# Recognizing a Campylobacterota nucleotidyltransferase domain with a minibinder

A surface that mixes exposed hydrocarbon with polar groups poses a double problem: a binder must cover the nonpolar side chains while replacing the hydrogen bonds that neighbouring atoms make with water. The target here, a nucleotidyltransferase domain-containing protein from Campylobacterota, presents such a surface to a 73-residue minibinder. All structures and effects described come from computation, and none has been measured in the laboratory.

Target sequence: MNKSEILDYLKDIKPTLEQKGVEKLGLFGSFAKDSQNEFSDIDIAFKLKSDFLKTYDVWRYFDLTKDIKELVSSKFHKKSDIFDLDSASDLREIIFKEVIYV

Starting binder: MSERERELIELRKMIDFPFEEYEAEDENEVDFMKRKFKYRAKELGSPELERIVDEKYKKAKKRVLERLRREAQ

Modelled complex:
């Protein structure tokens, strides 16, 4: 399993996630850099549409992030992690350099 | 009571997270709750609630990060 397979799947699910409020969806981390091993997690970045905060409550956010993780993990039988591109994290700059959007 | 006053009361109750027994999964959830509740406080014109959200959710973020660090080995 390589980044191309993951990116193809992300392209497949992106329209559904857009209907749920996702603006950007991408792959980062070891799979995006082709440095993955047998134990690597699949690292997914996302950005919400600008009107998400106005439109939806916190429970919709929780469900959305769980949906993304479950879709990816079930497809590839690997643990996945997510990163909200609007989060206040020291890792944002590193992730912005690595991310491959679909 | 005005609609704004009712909404401020409800927001103040919601800011006291976790509700019941919910525990945030990670910093994404804590950061989103902070953004959401701060957005609502600004929309309702309450600098006091903005400060309360900042203070409470700064502590909540520290707790989640500490928990995740312990779990990661």
């Amino acid at each position: 399993m390589n980044k191309s397979e993951i990116l193809d799947y992300l392209k497949d699910i992106k329209p559904t996630l857009e209907q749920k409020g996702v603006e950007k969806l991408g792959l980062f981390g070891s799979f995006a850099k082709d440095s993955q091993n047998e134990f690597s997690d699949i690292d997914i970045a996302f950005k919400l549409k600008s009107d998400f905060l106005k439109t939806y409550d916190v429970w919709r956010y929780f469900d959305l992030t769980k949906d993304i993780k479950e879709l990816v993990s079930s497809k590839f039988h690997k643990k996945s992690d997510i990163f909200d591109l609007d989060s206040a994290s020291d890792l944002r700059e590193i992730i912005f350099k690595e991310v491959i959007y679909v | 009571m005005s609609e704004r006053e009712r909404e401020l009361i409800e927001l103040r109750k919601m800011i006291d997270f976790p509700f019941e027994e919910y525990e945030a999964e990670d910093e994404n959830e804590v950061d989103f709750m902070k953004r959401k509740f701060k957005y609502r406080a600004k929309e309702l014109g309450s600098p006091e609630l903005e400060r309360i959200v900042d203070e409470k959710y700064k502590k909540a973020k520290k707790r989640v990060l500490e928990r995740l660090r312990r779990e990661a080995q």

Each mutant carries one substitution in the binder and is compared with the running best, initially the starting design.

## The target's Asp84–Ala88 stretch

The first mutant has leucine in place of Lys61, a residue of the binder's third helix that hydrogen-bonds to the backbone of target Ala88. Predicted binding is improved, and this mutant becomes the running best. Leu61 makes no lasting contact with the target, and binder Arg35 loses its hydrogen bond to the backbone of target Asp86. The contacts do not explain the gain.

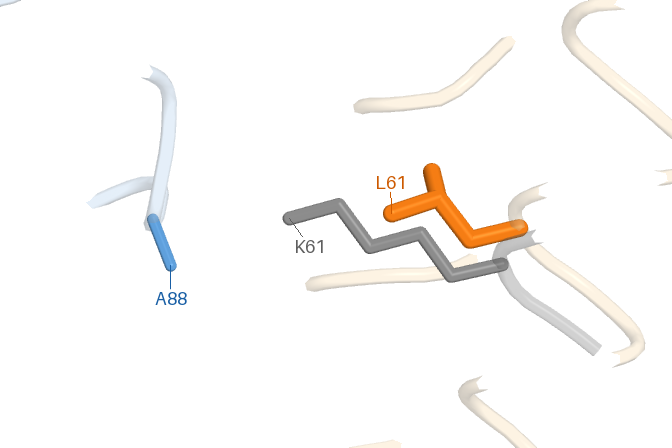
Leucine in place of Lys61 near target Ala88, with the old side chain gray, the new one orange and the target blue. Each close-up shows one of several predicted models, with close polar atoms joined by dashes; the text goes by what most predictions agree on, which may be fewer bonds.

In the binder's second helix, Arg35 lies against target Leu53 and Asp86 and forms a salt bridge with Asp84. Leucine in place of Arg35 is predicted to weaken binding greatly and is not kept. The mutant cannot be placed reliably on the target, so its contacts are unknown. Arginine probably suits this spot because its chain covers nonpolar surface while its charged tip meets an acid, and leucine can do only the former.

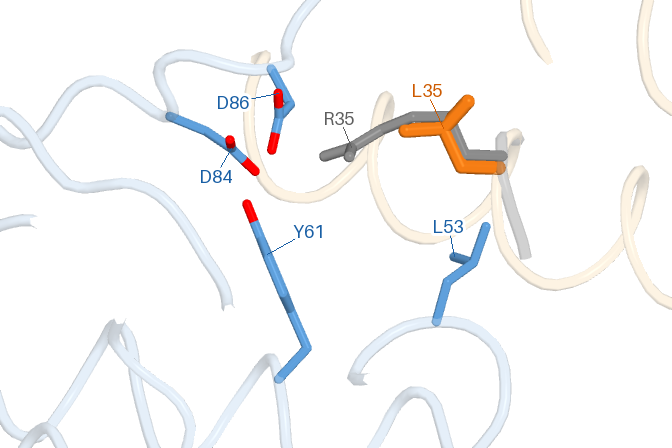
Leucine in place of Arg35, overlaid on the earlier design's pose, with target Leu53, Tyr61, Asp84 and Asp86.

## Around the target's Trp59 and Phe62

Leucine in place of Tyr22 alters a binder loop residue that rests on target Phe62. Predicted binding is sharply reduced, and tyrosine stays. Leu22 has no steady hold on the target, and contact with target Trp59 passes from binder Phe17 to Phe19 and Glu23. A shorter, branched side chain apparently cannot stand in for the flat ring, and the surrounding residues seem to shift.

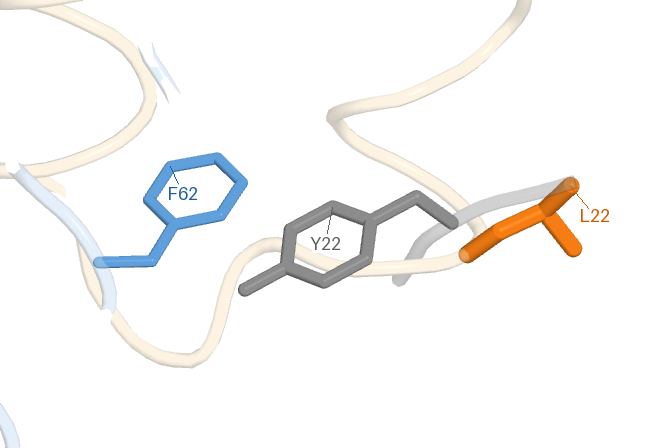
Leucine in place of Tyr22, beside target Phe62.

Binder Glu29, in the second helix, also touches target Phe62. With glutamine in place of Glu29, predicted binding is unchanged, so the running best stands. Gln29 adds packing on target Tyr61 and a hydrogen bond to Thr65. Elsewhere, binder Pro18 reaches target Trp59, while binder Phe32 loses target Leu48. These changes may offset one another, or each may be worth little.

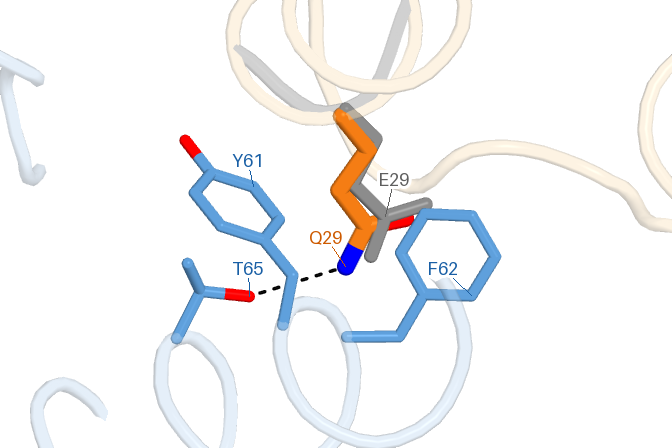
Glutamine in place of Glu29, with target Tyr61, Phe62 and Thr65.

## The binder's outer helices and loop

Lysine in place of Glu71 reverses a charge near the end of the third helix, where the glutamate has no persistent target contact. Predicted binding is unchanged, and the substitution is dropped. The lysine also stays clear of the target, which presumably makes its charge unimportant.

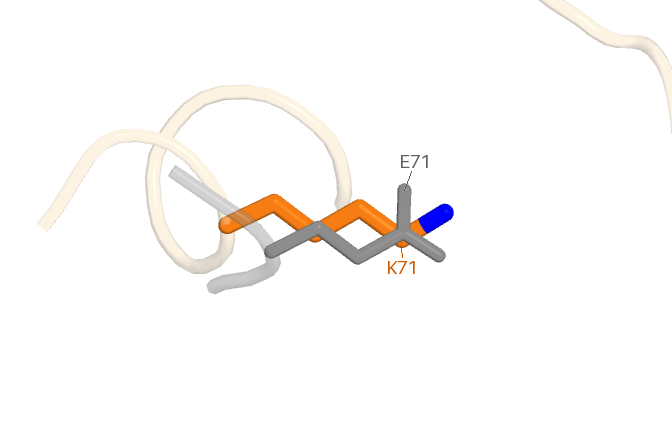
Lysine in place of Glu71, with no target residue near enough to draw.

Pro18, in the binder's first helix, likewise lacks a steady partner on the target. Phenylalanine in place of Pro18 is predicted to strengthen binding, and it joins Leu61 in the running best. The new ring lies against target Val58, Trp59 and Phe62, while binder Met33 gives up its contact with Val58. The likely benefit is that a larger nonpolar side chain shields this hydrophobic patch from water.

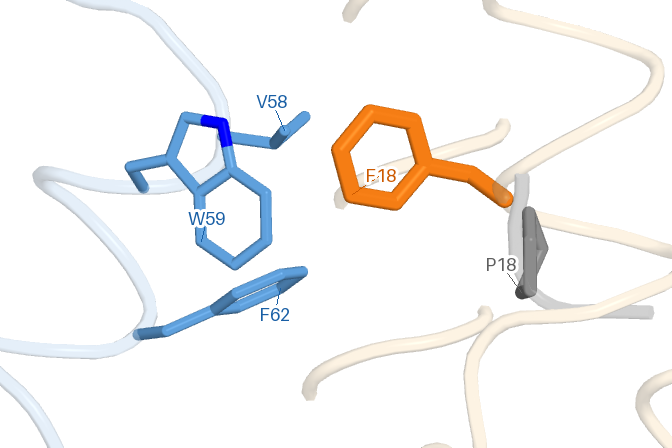
Phenylalanine in place of Pro18, with target Val58, Trp59 and Phe62.

Glutamine in place of Glu25 neutralizes a binder loop residue that only grazes target Lys69. Predicted binding is unchanged, and glutamate is retained. Gln25 brushes target Thr65 and Lys69, and contacts this marginal probably matter little with or without a charge.

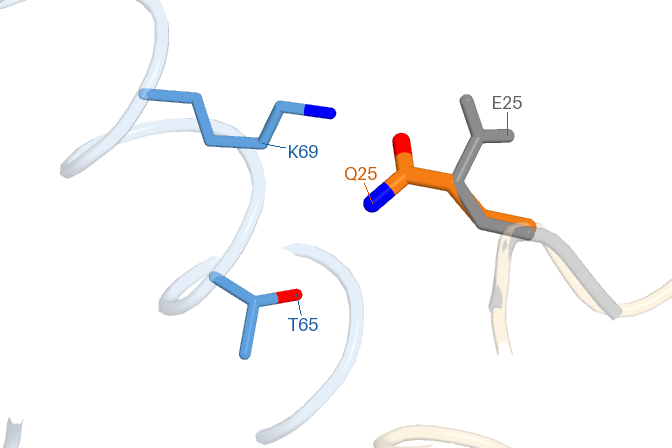
Glutamine in place of Glu25, near target Thr65 and Lys69.

## The target's Ser87 and Ala88

Asp31, in the binder's second helix, sits against target Ser87 and hydrogen-bonds to the backbone of Ala88. Histidine in place of Asp31 leaves predicted binding unchanged and is not adopted. His31 keeps the Ser87 contact but loses the hydrogen bond, and the salt bridge of binder Arg35 moves from target Asp84 to Asp86. The bond to Ala88 thus appears dispensable, and either acid may serve the arginine.

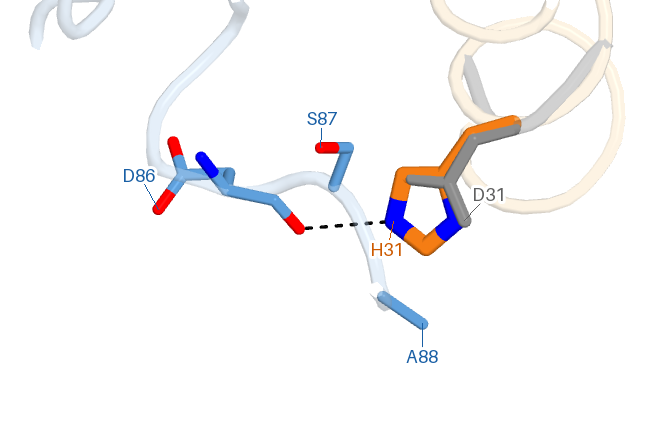
Histidine in place of Asp31, with target Asp86, Ser87 and Ala88.

Glutamine in place of Asp31 offers the same two target residues a longer, neutral side chain. Again predicted binding is unchanged, and aspartate stays. Gln31 preserves the backbone hydrogen bond and packs against both Ser87 and Ala88, which suggests that a negative charge is not required here.

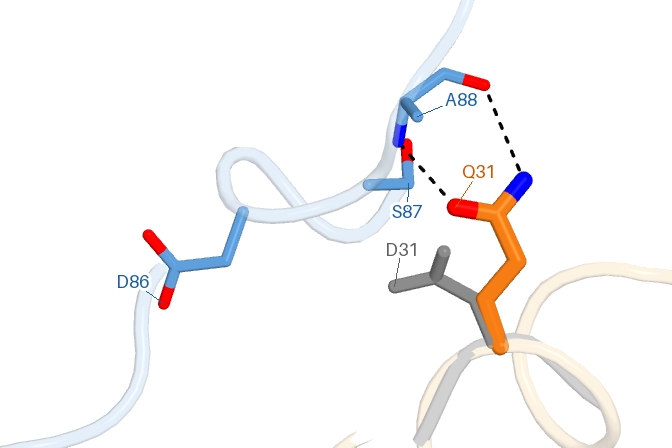
Glutamine in place of Asp31, with target Asp86, Ser87 and Ala88.

## Along the target's helical face and adjoining strand

In the running best, binder Tyr22 touches both Trp59 and Phe62 of the target. With phenylalanine in place of Tyr22, predicted binding is unchanged, and the substitution is set aside. Phe22 keeps both contacts. Read alongside the leucine mutant, this points to the aromatic ring as the useful feature, with the hydroxyl optional.

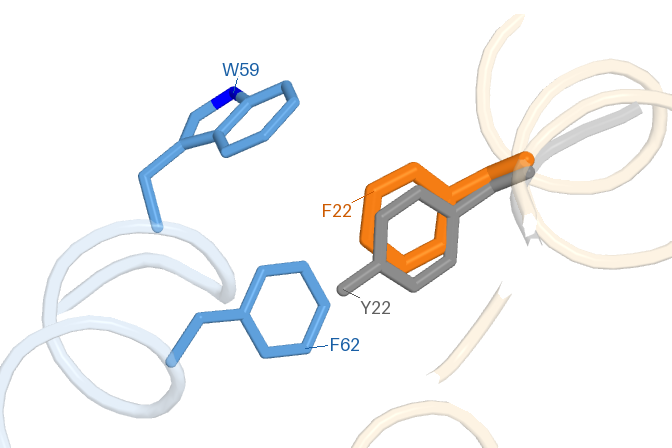
Phenylalanine in place of Tyr22, with target Trp59 and Phe62.

Phenylalanine in place of Tyr39 removes a hydroxyl from a second-helix residue lying on target Leu53 and Lys54. Predicted binding is unchanged, leaving the running best as it is. Phe39 covers the same residues, so the ring probably provides the contact.

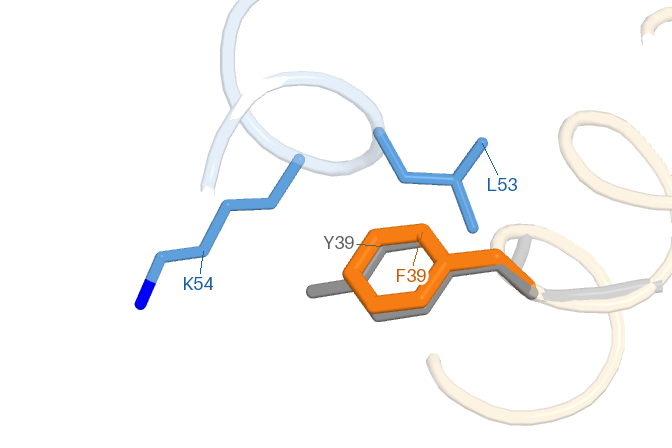
Phenylalanine in place of Tyr39, with target Leu53 and Lys54.

Binder Asn28 hydrogen-bonds to the backbone of target Ile82 and Asp84, packs on Asp84, and bonds through its own backbone to target Tyr61. Glutamine in place of Asn28 leaves predicted binding unchanged and is not carried forward. Gln28 loses the Tyr61 bond and packs on Phe83 instead of Asp84, but keeps the bonds to the target backbone. An amide of either length seems able to satisfy this strand.

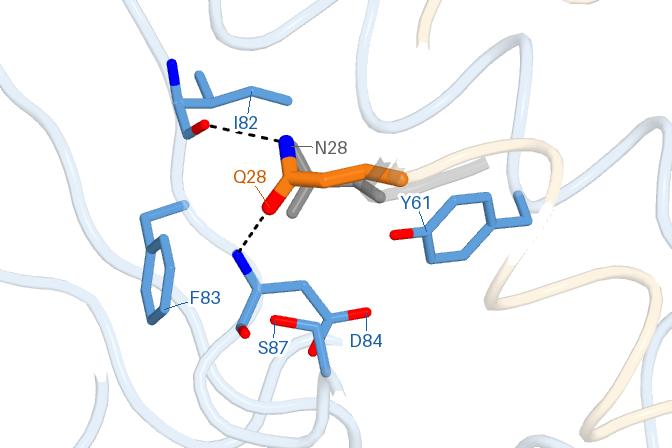
Glutamine in place of Asn28, with target Tyr61, Ile82, Phe83, Asp84 and Ser87.

Tyrosine in place of Phe32 adds a hydroxyl to the binder ring that nestles among target Leu48, Phe52, Leu53, Val58 and Tyr61. Predicted binding is unchanged, and phenylalanine remains. Tyr32 has the same neighbours, although binder Arg35 loses contact with target Leu53. The pocket appears to accommodate the hydroxyl without rewarding it.

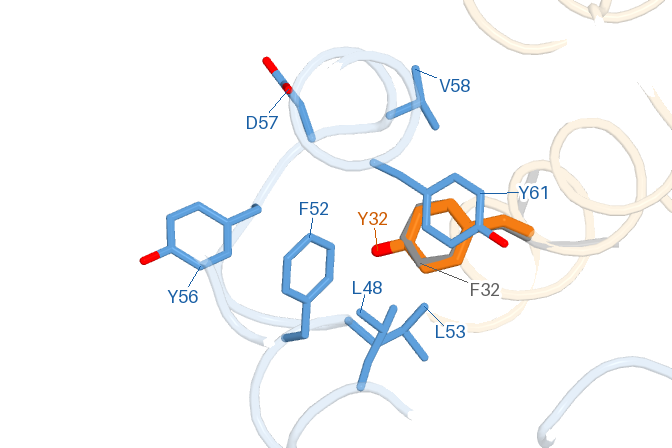
Tyrosine in place of Phe32, surrounded by target residues including Leu48, Phe52, Leu53, Val58 and Tyr61.

Isoleucine in place of Phe18 changes the binder residue covering target Val58, Trp59 and Phe62. Predicted binding is unchanged, so Phe18 is kept. Ile18 touches Val58 and Trp59 but falls short of Phe62, and binder Glu29 gains contact with target Tyr61. Unlike position 22, this position seems content with nonpolar bulk, whether aromatic or not.

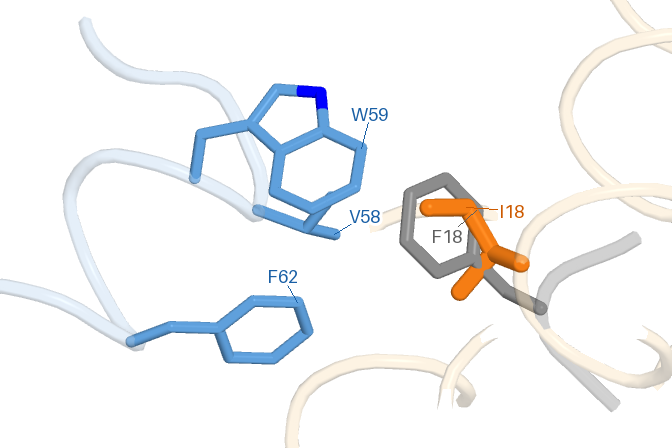
Isoleucine in place of Phe18, with target Val58, Trp59 and Phe62.

## The face of the binder's second helix

Binder Lys36 runs along target Leu53 and Val58 and hydrogen-bonds to the backbone of Leu53 and Tyr56. With methionine in place of Lys36, predicted binding is reduced, and lysine stays. Met36 packs on target Leu53, Tyr56, Asp57 and Val58 but forms neither hydrogen bond. Binder Arg35 also trades its Leu53 contact for a bond to the backbone of target Asp86. Lysine's ammonium group probably satisfies backbone carbonyls at the end of a target helix, a role that extra packing cannot fill.

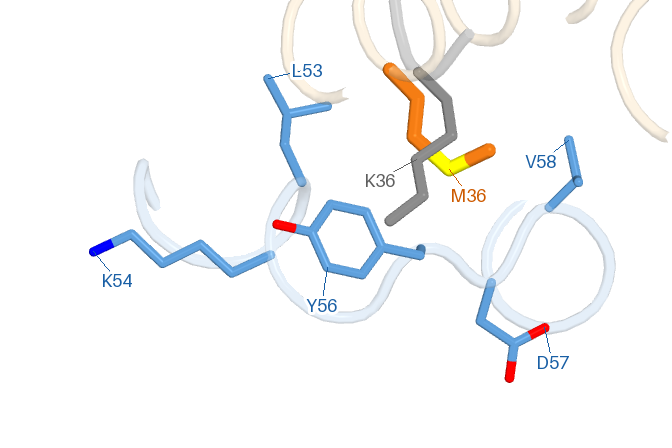
Methionine in place of Lys36, with target Leu53, Lys54, Tyr56, Asp57 and Val58.

Alanine in place of Glu29 trims a binder side chain that leans on target Phe62. Predicted binding is unchanged, and the running best keeps glutamate. Ala29 still touches Phe62. Since glutamine performs similarly, the atoms nearest the backbone probably supply what is needed.

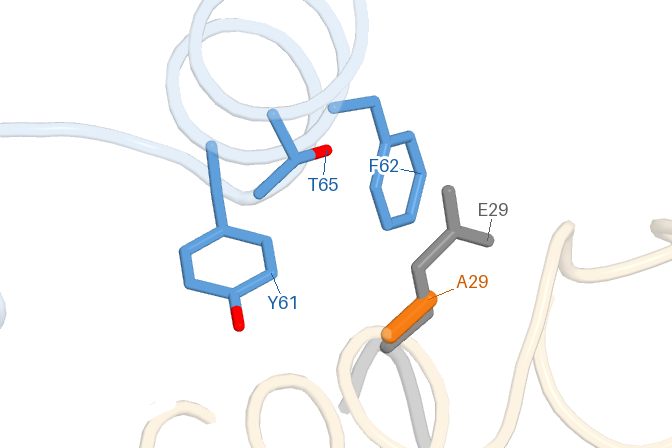
Alanine in place of Glu29, with target Tyr61, Phe62 and Thr65.

Arginine in place of Asp31 brings a long, positive side chain to the binder position that touches target Ser87 and bonds to the backbone of Ala88. The substitution is predicted to weaken binding severely and is discarded. No trustworthy bound arrangement emerges, so any explanation is tentative. Because histidine and glutamine are tolerated, losing the acid is an unlikely cause. Arginine may be too long, or may repel binder Arg35 one helical turn away.

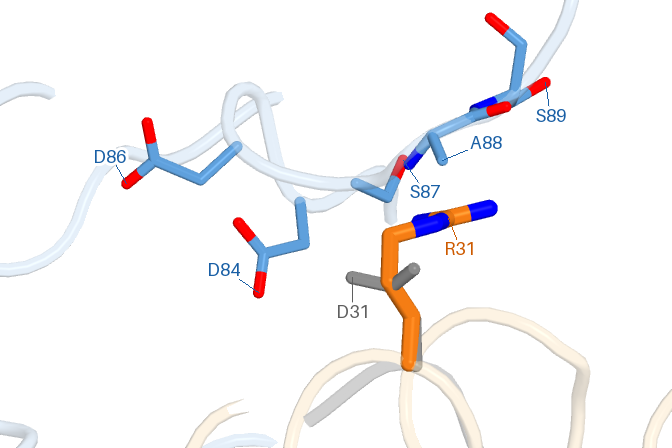
Arginine in place of Asp31, overlaid on the earlier design's pose, with target Asp84, Asp86, Ser87, Ala88 and Ser89.

## The whole interface

The best design overall has leucine in place of Lys61 and phenylalanine in place of Pro18. Its predicted binding is greatly improved over the start, and its interface is modelled with confidence.

Final binder: MSERERELIELRKMIDFFFEEYEAEDENEVDFMKRKFKYRAKELGSPELERIVDEKYKKALKRVLERLRREAQ

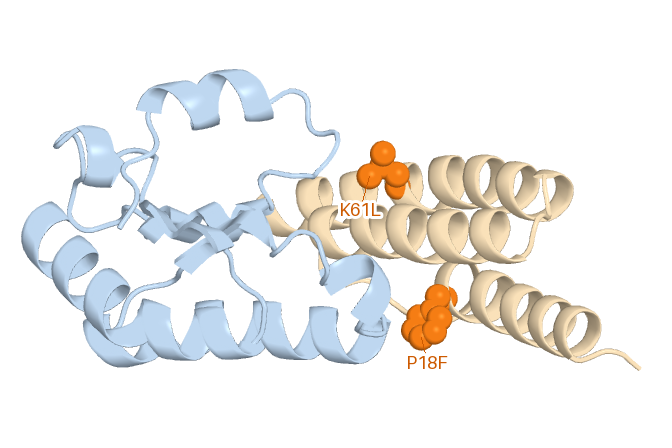
The final complex, with the target pale blue, the binder pale orange and the side chains that differ from the start as orange spheres.

The predictions favor nonpolar cover for the target's Val58, Trp59 and Phe62: phenylalanine or isoleucine at binder position 18, and an aromatic ring at 22. Either phenylalanine or tyrosine serves at 32, in the pocket beside target Leu53 and Tyr61, and at 39. They also favor well-placed polar partners, with Arg35 facing the target's Asp84 and Asp86, and Lys36 bonding to the backbone of Leu53 and Tyr56. Either amide at binder position 28 suits the target's strand. Leucine is preferred to lysine at binder position 61, for reasons the contacts leave open.

Binder positions 25, 29 and 71 tolerate the changes tried, and 31 accepts aspartate, histidine or glutamine. The predictions argue against arginine at 31, leucine at 22, and trading the charged tips of Arg35 or Lys36 for nonpolar side chains.